Side-chain recognition between a minibinder and a DnaD domain-containing protein

The target was a DnaD domain-containing protein from Bacillaceae: MVTHARAEEQNPFTFFEQNGFGTISGYLFEKIQAWCEDLSQELVLEAMKIAVESGNKNWSYVEGILRRWVDKGYQTINEVRAAQEGISRTFEPKEGINRKTKTPNGT

The starting design was a helical minibinder of 90 residues: DDDDADARAKRLYRAAFRSFVRALFRRASGSDDDVIDDLRRIYRYYRRILARIRDRSGLSRRMRRRIDRQRDQMKDFLEYLIERVRRRRS

This is the structural model for those sequences.
């Protein structure tokens, strides 16, 4: 039998319990799964990693990060990582200049 | 009606996951050896249900990959739970 390292690929459920967030309840299982389906498991895992790095090892903090990403329209790990690496600092000093030029009056 | 096949599979897959979770948490009591055996049995049953959903005609490649990923993630999580049970015995 050949055992490959692929069996240790991170997943949100195992990561959650291995990193001090506590045990996953049945309700929380369904919430985590719903977020994985709404965004992606990769993004959910990234939010959990940010929570660990911030010292806020609880689901409420993770969910707050996920909601913020939805509000900003992020859908891919590349978009999130670009924002995390400070590429957005070029745009942060003045919020939404391009947003103001988009006329929302057609809704 | 390829989108209908994916939609039906998604409903079945969510129902299967809910049942799997319910079984996991209903089976938390008992001796450690009985818990490990039951965890393995619960996962094998869940894997079989996922395989039936995956084999339905008309599924997109994306939906099949999603089912495969879920199968693998829950296998990994169950092995983690089993390992944790074994460590408490020592």
């Amino acid at each position: 039998m050949v055992t490959h390292a692929r069996a240790e690929e991170q997943n949100p459920f195992t990561f959650f319990e291995q990193n001090g967030f506590g045990t996953i309840s049945g309700y929380l299982f369904e919430k985590i799964q719903a977020w994985c389906e709404d965004l992606s498991q990769e993004l959910v895992l990234e939010a959990m990693k940010i929570a660990v790095e911030s010292g806020n090892k609880n689901w409420s903090y993770v969910e707050g990060i996920l909601r913020r990403w939805v509000d900003k329209g992020y859908q891919t790990i590349n978009e999130v990582r670009a924002a995390q690496e400070g590429i957005s600092r070029t745009f942060e000093p003045k919020e939404g200049i391009n947003r103001k030029t988009k006329t929302p009056n057609g809704t | 009606d390829d989108d209908d096949a994916d939609a039906r599979a998604k409903r079945l897959y969510r129902a299967a996951f809910r049942s799997f979770v319910r079984a996991l948490f209903r089976r938390a009591s008992g001796s450690d050896d009985d818990v490990i055996d039951d965890l393995r049995r619960i996962y094998r049953y869940y894997r079989r249900i996922l395989a039936r959903i995956r084999d339905r005609s008309g599924l997109s490649r994306r939906m099949r990959r999603r089912i495969d990923r879920q199968r693998d993630q829950m296998k990994d999580f169950l092995e983690y739970l089993i390992e944790r049970v074994r460590r408490r015995r020592s």

The binder met the target with its first and third helices. The site comprised a nonpolar patch around target F13, I24 and F29, bordered by polar residues including N11, T14, E17, E30, Q33, E37 and Q41. The structures and binding effects described here, however plausible, were computed and not measured.

The first trial made the replacement L81→A in the binder's third helix, where leucine grazed target E17. Predicted recognition was poorer than in the starting design. The variant could not be placed reliably on the target. So marginal a contact hardly explained this, although leucine may have supported the binder's own packing.

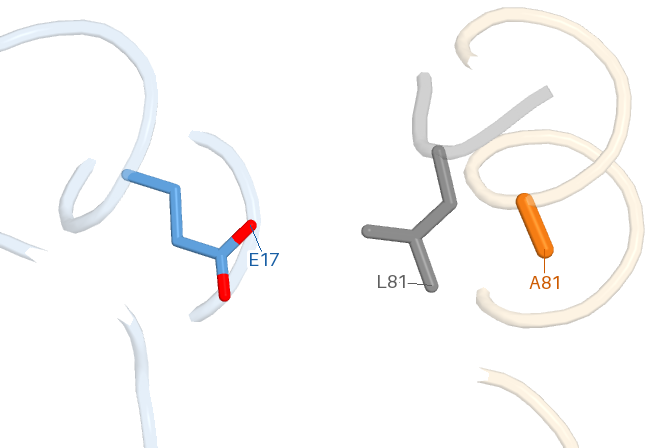
L81→A beside target E17, with the old side chain gray, the new one orange and target residues blue. The close-ups each come from a single predicted structure, whose polar contacts are dashed; the discussion ignores those that don't recur across predictions.

The second trial combined F17→Y and Q70→M. In the first helix, F17 lay against target F13, F29 and Q33, while in the third, Q70 hydrogen-bonded to Q33. The pair was classed as reducing predicted affinity, and no dependable binding geometry emerged. Either an added hydroxyl near nonpolar rings or the removal of a hydrogen-bonding amide could have been responsible.

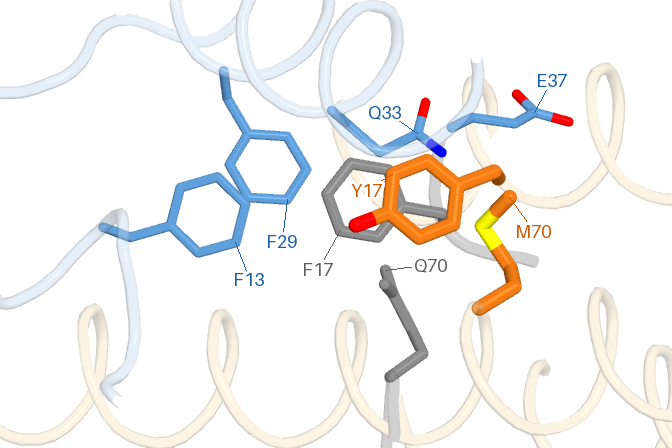
F17→Y and Q70→M with target F13, F29, Q33 and E37.

The third trial paired F25→W with R84→N. Binder F25 covered target I24, S25, G26 and F29, and R84 formed a salt bridge with target E17. The consequence was weaker predicted binding, again with an uncertain placement. Tryptophan may have been too bulky, and neutral asparagine could not reproduce the salt bridge.

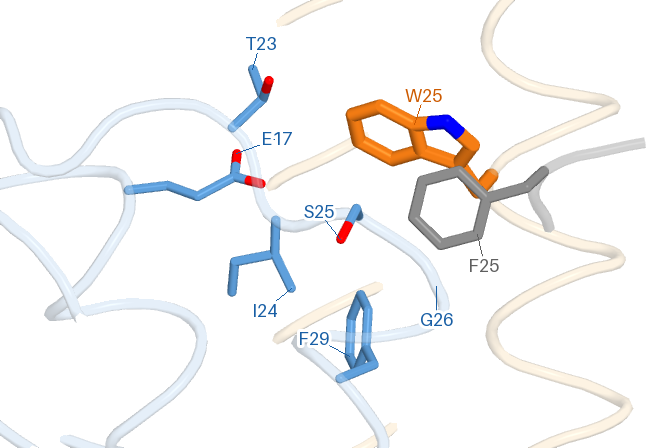
F25→W near target E17, I24, G26 and F29, with the variant laid onto the earlier design's pose.

The fourth trial introduced V21→S in the first helix, where valine rested on target G26 and F29. The predicted verdict was strongly favorable, and this became the best design so far. Serine contacted F29 and E30 and hydrogen-bonded to E30, while binder F20 reached F29 and binder F77 reached I24. The small hydroxyl-bearing side chain probably satisfied the carboxylate while letting neighboring rings settle closer.

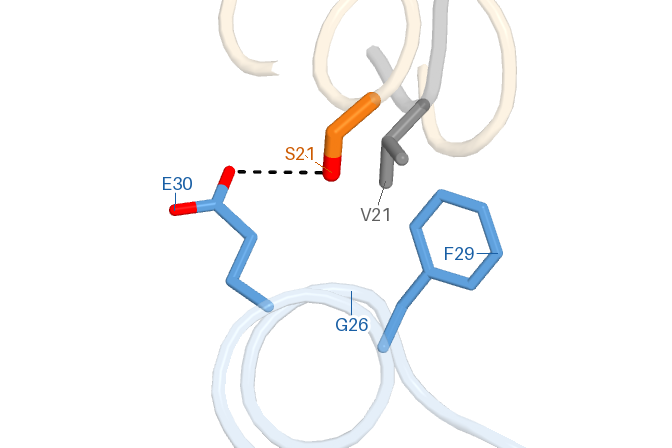
V21→S with target G26, F29 and E30.

The fifth trial added L24→V and F77→V to the S21 design. Binder L24 touched target F29, and F77 spanned target F13, E17, I24 and F29. Modelled recognition was poorer than in the best design so far. The binder shifted, V24 made no lasting contact, and V77 kept only F29. The valines were probably too short to cover the patch.

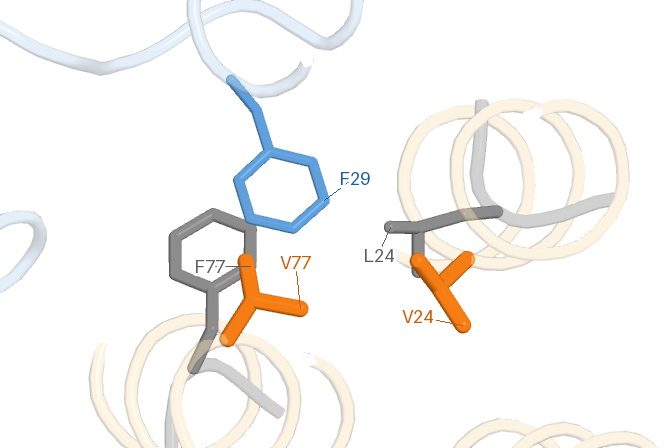
L24→V and F77→V beside target F29, with the old binder laid onto the new pose.

The sixth trial combined F17→L and M74→L. Binder F17 now lay against target F29, E30 and Q33, and M74 against F13 and F29. The combination counted as affinity-reducing in the prediction. The binder moved, leaving L17 on Q33 alone and L74 just brushing F29. New salt bridges from binder R14 to target E37 and D38 apparently did not repay the lost packing.

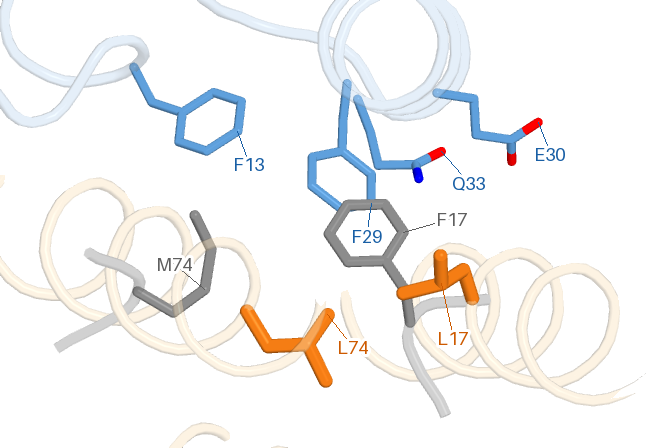
F17→L and M74→L with target F13, F29, E30 and Q33.

The seventh trial made F25→R, replacing the ring that covered target I24 through G26 and F29. As a consequence, predicted binding was greatly weakened. Arginine retained only G26. A flexible, charged side chain was presumably a poor substitute for a flat ring against this largely nonpolar surface.

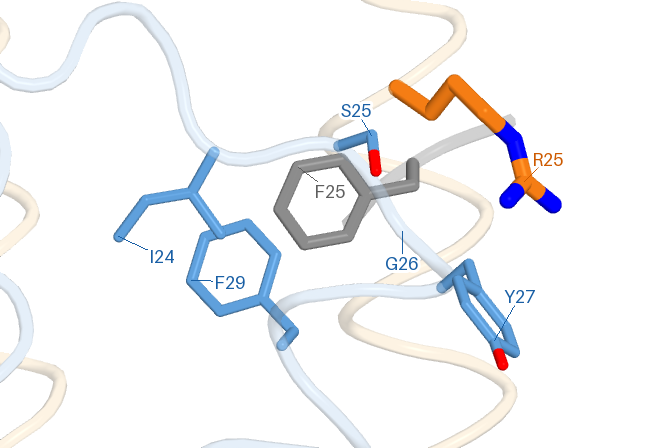
F25→R with target I24, S25, G26, Y27 and F29.

The eighth trial paired R66→K with Y80→H in the third helix. R66 formed a salt bridge with target E37, and Y80 lay against target T14, E17 and Q18. The computed verdict was favorable, and both replacements were carried forward. Lysine kept the salt bridge, while histidine gave up Q18 but hydrogen-bonded to E17. Binder D76 also gained hydrogen bonds to N11 and T14. The smaller polar ring may have suited this edge, although its contribution was not isolated.

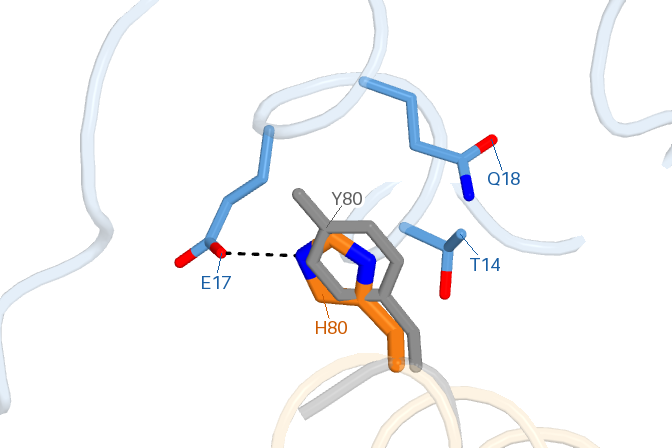
Y80→H with target T14, E17 and Q18.

The ninth trial introduced Q73→V and D76→S. Binder Q73 hydrogen-bonded to target N11 and Q41, and D76 to N11 and T14. Predicted recognition improved, making this variant the best design so far. Valine packed against N11 and F13, and serine hydrogen-bonded to the backbone of target E8. Added nonpolar contact, or one less negative charge near an acidic surface, may have outweighed the surrendered hydrogen bonds.

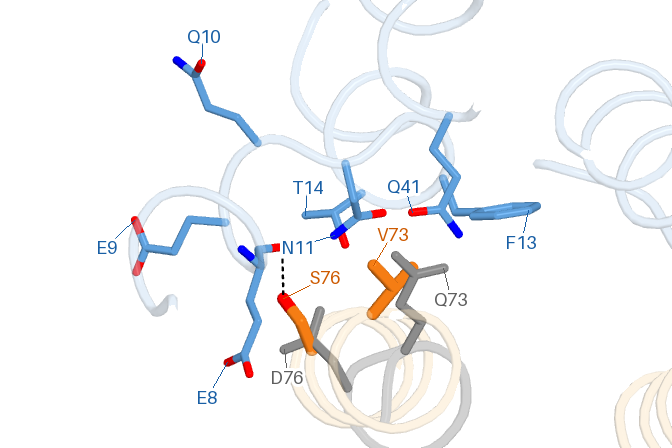
Q73→V and D76→S with target E8, N11, F13, T14 and Q41.

The tenth trial combined R69→K and D72→S. Binder R69 touched target Q41, and D72 sat against the similarly charged target E8. The pair was classed as roughly neutral for predicted affinity and was not retained. Lysine still touched Q41, whereas serine made no persistent contact. Any relief of repulsion may have been offset by the lost contact with E8.

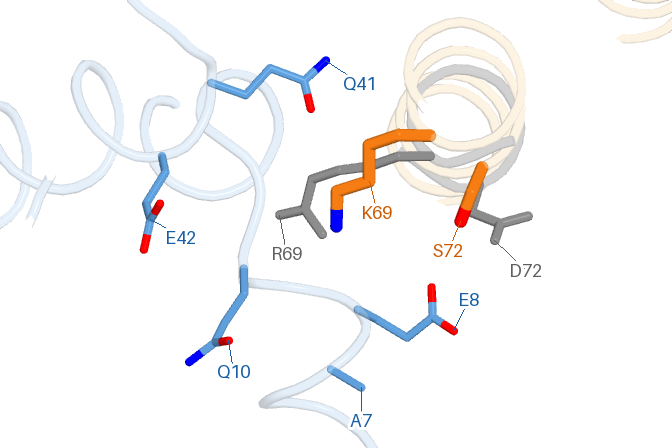
R69→K and D72→S with target E8, Q41 and E42.

The eleventh trial made R14→M and F17→V in the first helix. R14 skimmed target E37, and F17 contacted target F29, E30 and Q33. The consequence was much weaker modelled binding. Methionine packed against E37, but valine held only Q33. The hydrogen bond from binder S21 to E30 and the contact of binder L24 with F29 both disappeared, suggesting that the ring had helped seat its neighbors.

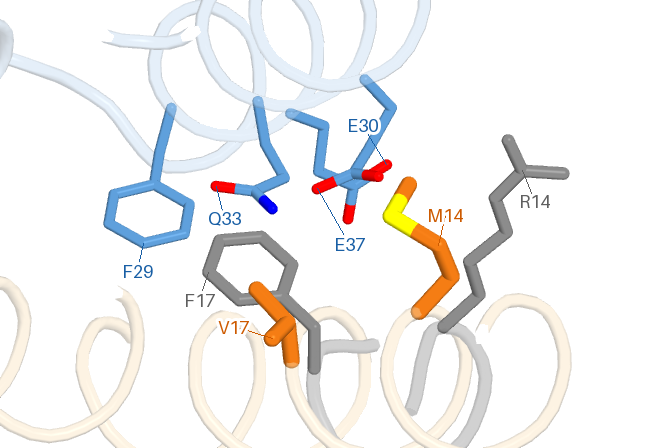
R14→M and F17→V with target F29, E30, Q33 and E37.

The twelfth trial paired L24→M with F77→V. Binder L24 touched target F29, and F77 touched target F13, I24 and F29. The predicted verdict was strongly unfavorable. The binder was displaced, M24 found no stable partner, V77 lost I24, and S21 lost its hydrogen bond. F77→V was a plausible common cause here and in the fifth trial, but position 24 changed on both occasions.

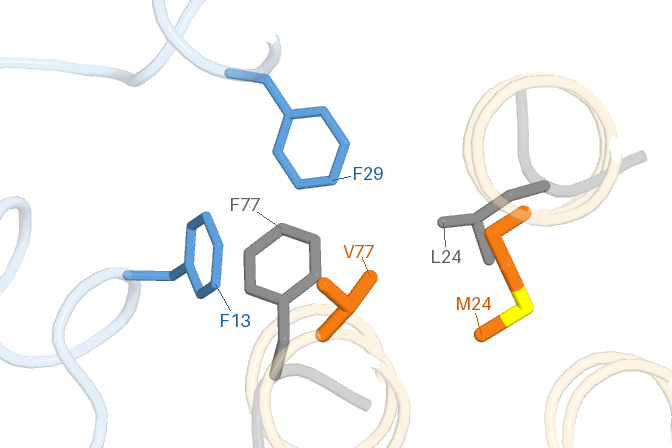
L24→M and F77→V with target F13 and F29, the old binder laid onto the new pose.

The thirteenth trial combined Y13→M and F25→R. Binder Y13 rested on target E37, and F25 on target I24 through G26 and F29. Predicted recognition was poorer than in the best design so far. The binder repositioned, with methionine scarcely reaching E37, arginine scarcely reaching G26, and S21 parting from F29 and E30. Losing aromatic packing at both ends of this stretch probably unseated the helix.

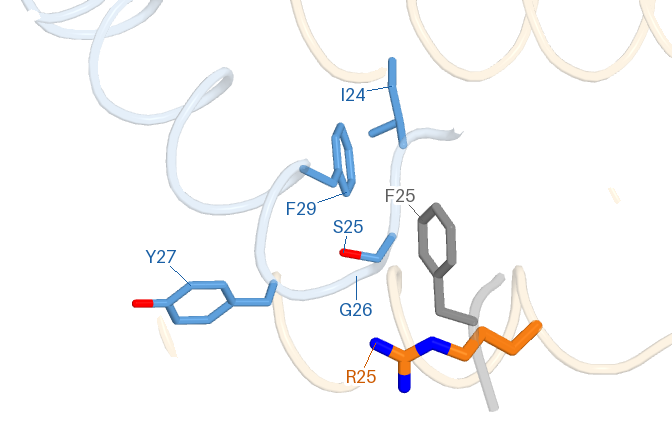
F25→R with target I24, S25, G26, Y27 and F29.

The fourteenth trial made F17→M alone, replacing the ring against target F29, E30 and Q33. The replacement was classed as lowering predicted affinity. Methionine kept only Q33, the binder shifted, and the S21 hydrogen bond was lost. Like leucine and valine, it missed F29, implying that shape mattered here as well as hydrophobicity.

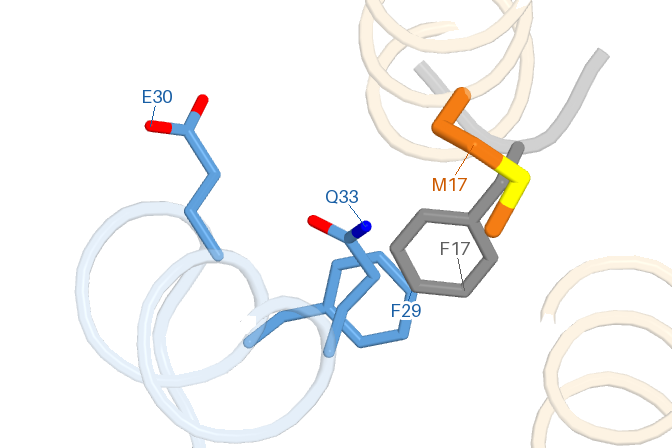
F17→M with target F29, E30 and Q33.

The fifteenth trial applied F25→R alone to the best design so far, in which F25 still covered target I24 through G26 and F29. The consequence was weakened predicted binding. Arginine again touched only G26, and binder Q70 lost a hydrogen bond to Q41. The intervening replacements had apparently not removed the need for the ring.

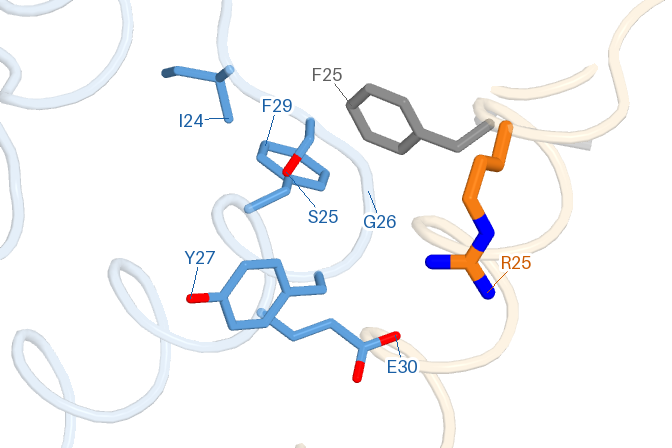
F25→R with target I24, S25, G26, F29 and E30.

The sixteenth trial paired K66→M with V73→K. Binder K66 by now only grazed target E37, and V73 lay against target N11 and F13. The computed verdict was unfavorable. Methionine made no sustained contact. K73 kept valine's partners and hydrogen-bonded to N11 and Q41, but binder R69 and Q70 lost Q41, and binder L24 lost F29. Lysine may simply have displaced existing interactions.

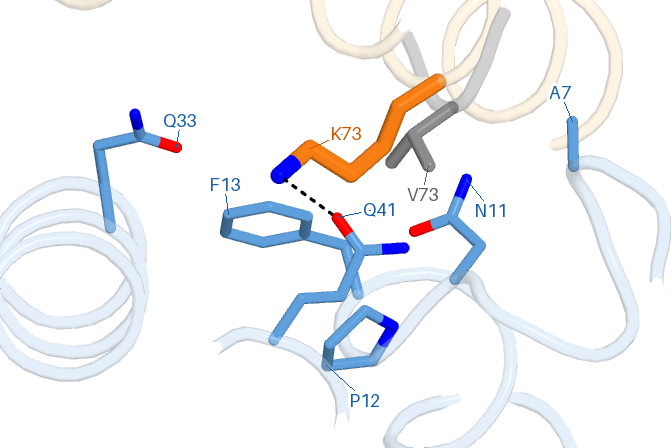
V73→K with target N11, F13, Q33 and Q41.

The best design overall came from the ninth trial and carried V21→S, R66→K, Q73→V, D76→S and Y80→H. It was predicted to bind far better than the start, with a confidently modelled interface.

Its sequence was: DDDDADARAKRLYRAAFRSFSRALFRRASGSDDDVIDDLRRIYRYYRRILARIRDRSGLSRRMRRKIDRQRDVMKSFLEHLIERVRRRRS

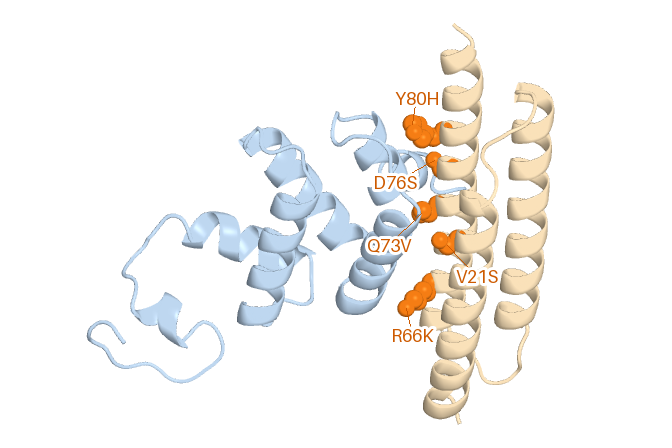
The final complex, with the target pale blue, the binder pale orange and side chains differing from the start as orange spheres.

The predictions favored a nonpolar core over target F13, I24 and F29, built from binder F17, F25 and F77 and supported by F20, L24, V73 and M74. The evidence for phenylalanine was most direct at positions 17 and 25, which were varied alone. The clearest gain came from a small hydrogen-bond donor, serine, at position 21 facing target E30.

Around that core, the favored design placed complementary polar groups: H80 and R84 against target E17, Q70 against Q33 and Q41, and S76 against the backbone of E8. Positions 69 and 72 tolerated joint replacement. The predictions argued against aliphatic side chains at 17, arginine at 25, alanine at 81 and, less directly, valine at 77. New polar contacts at the rim did not compensate when packing on target F29 was lost.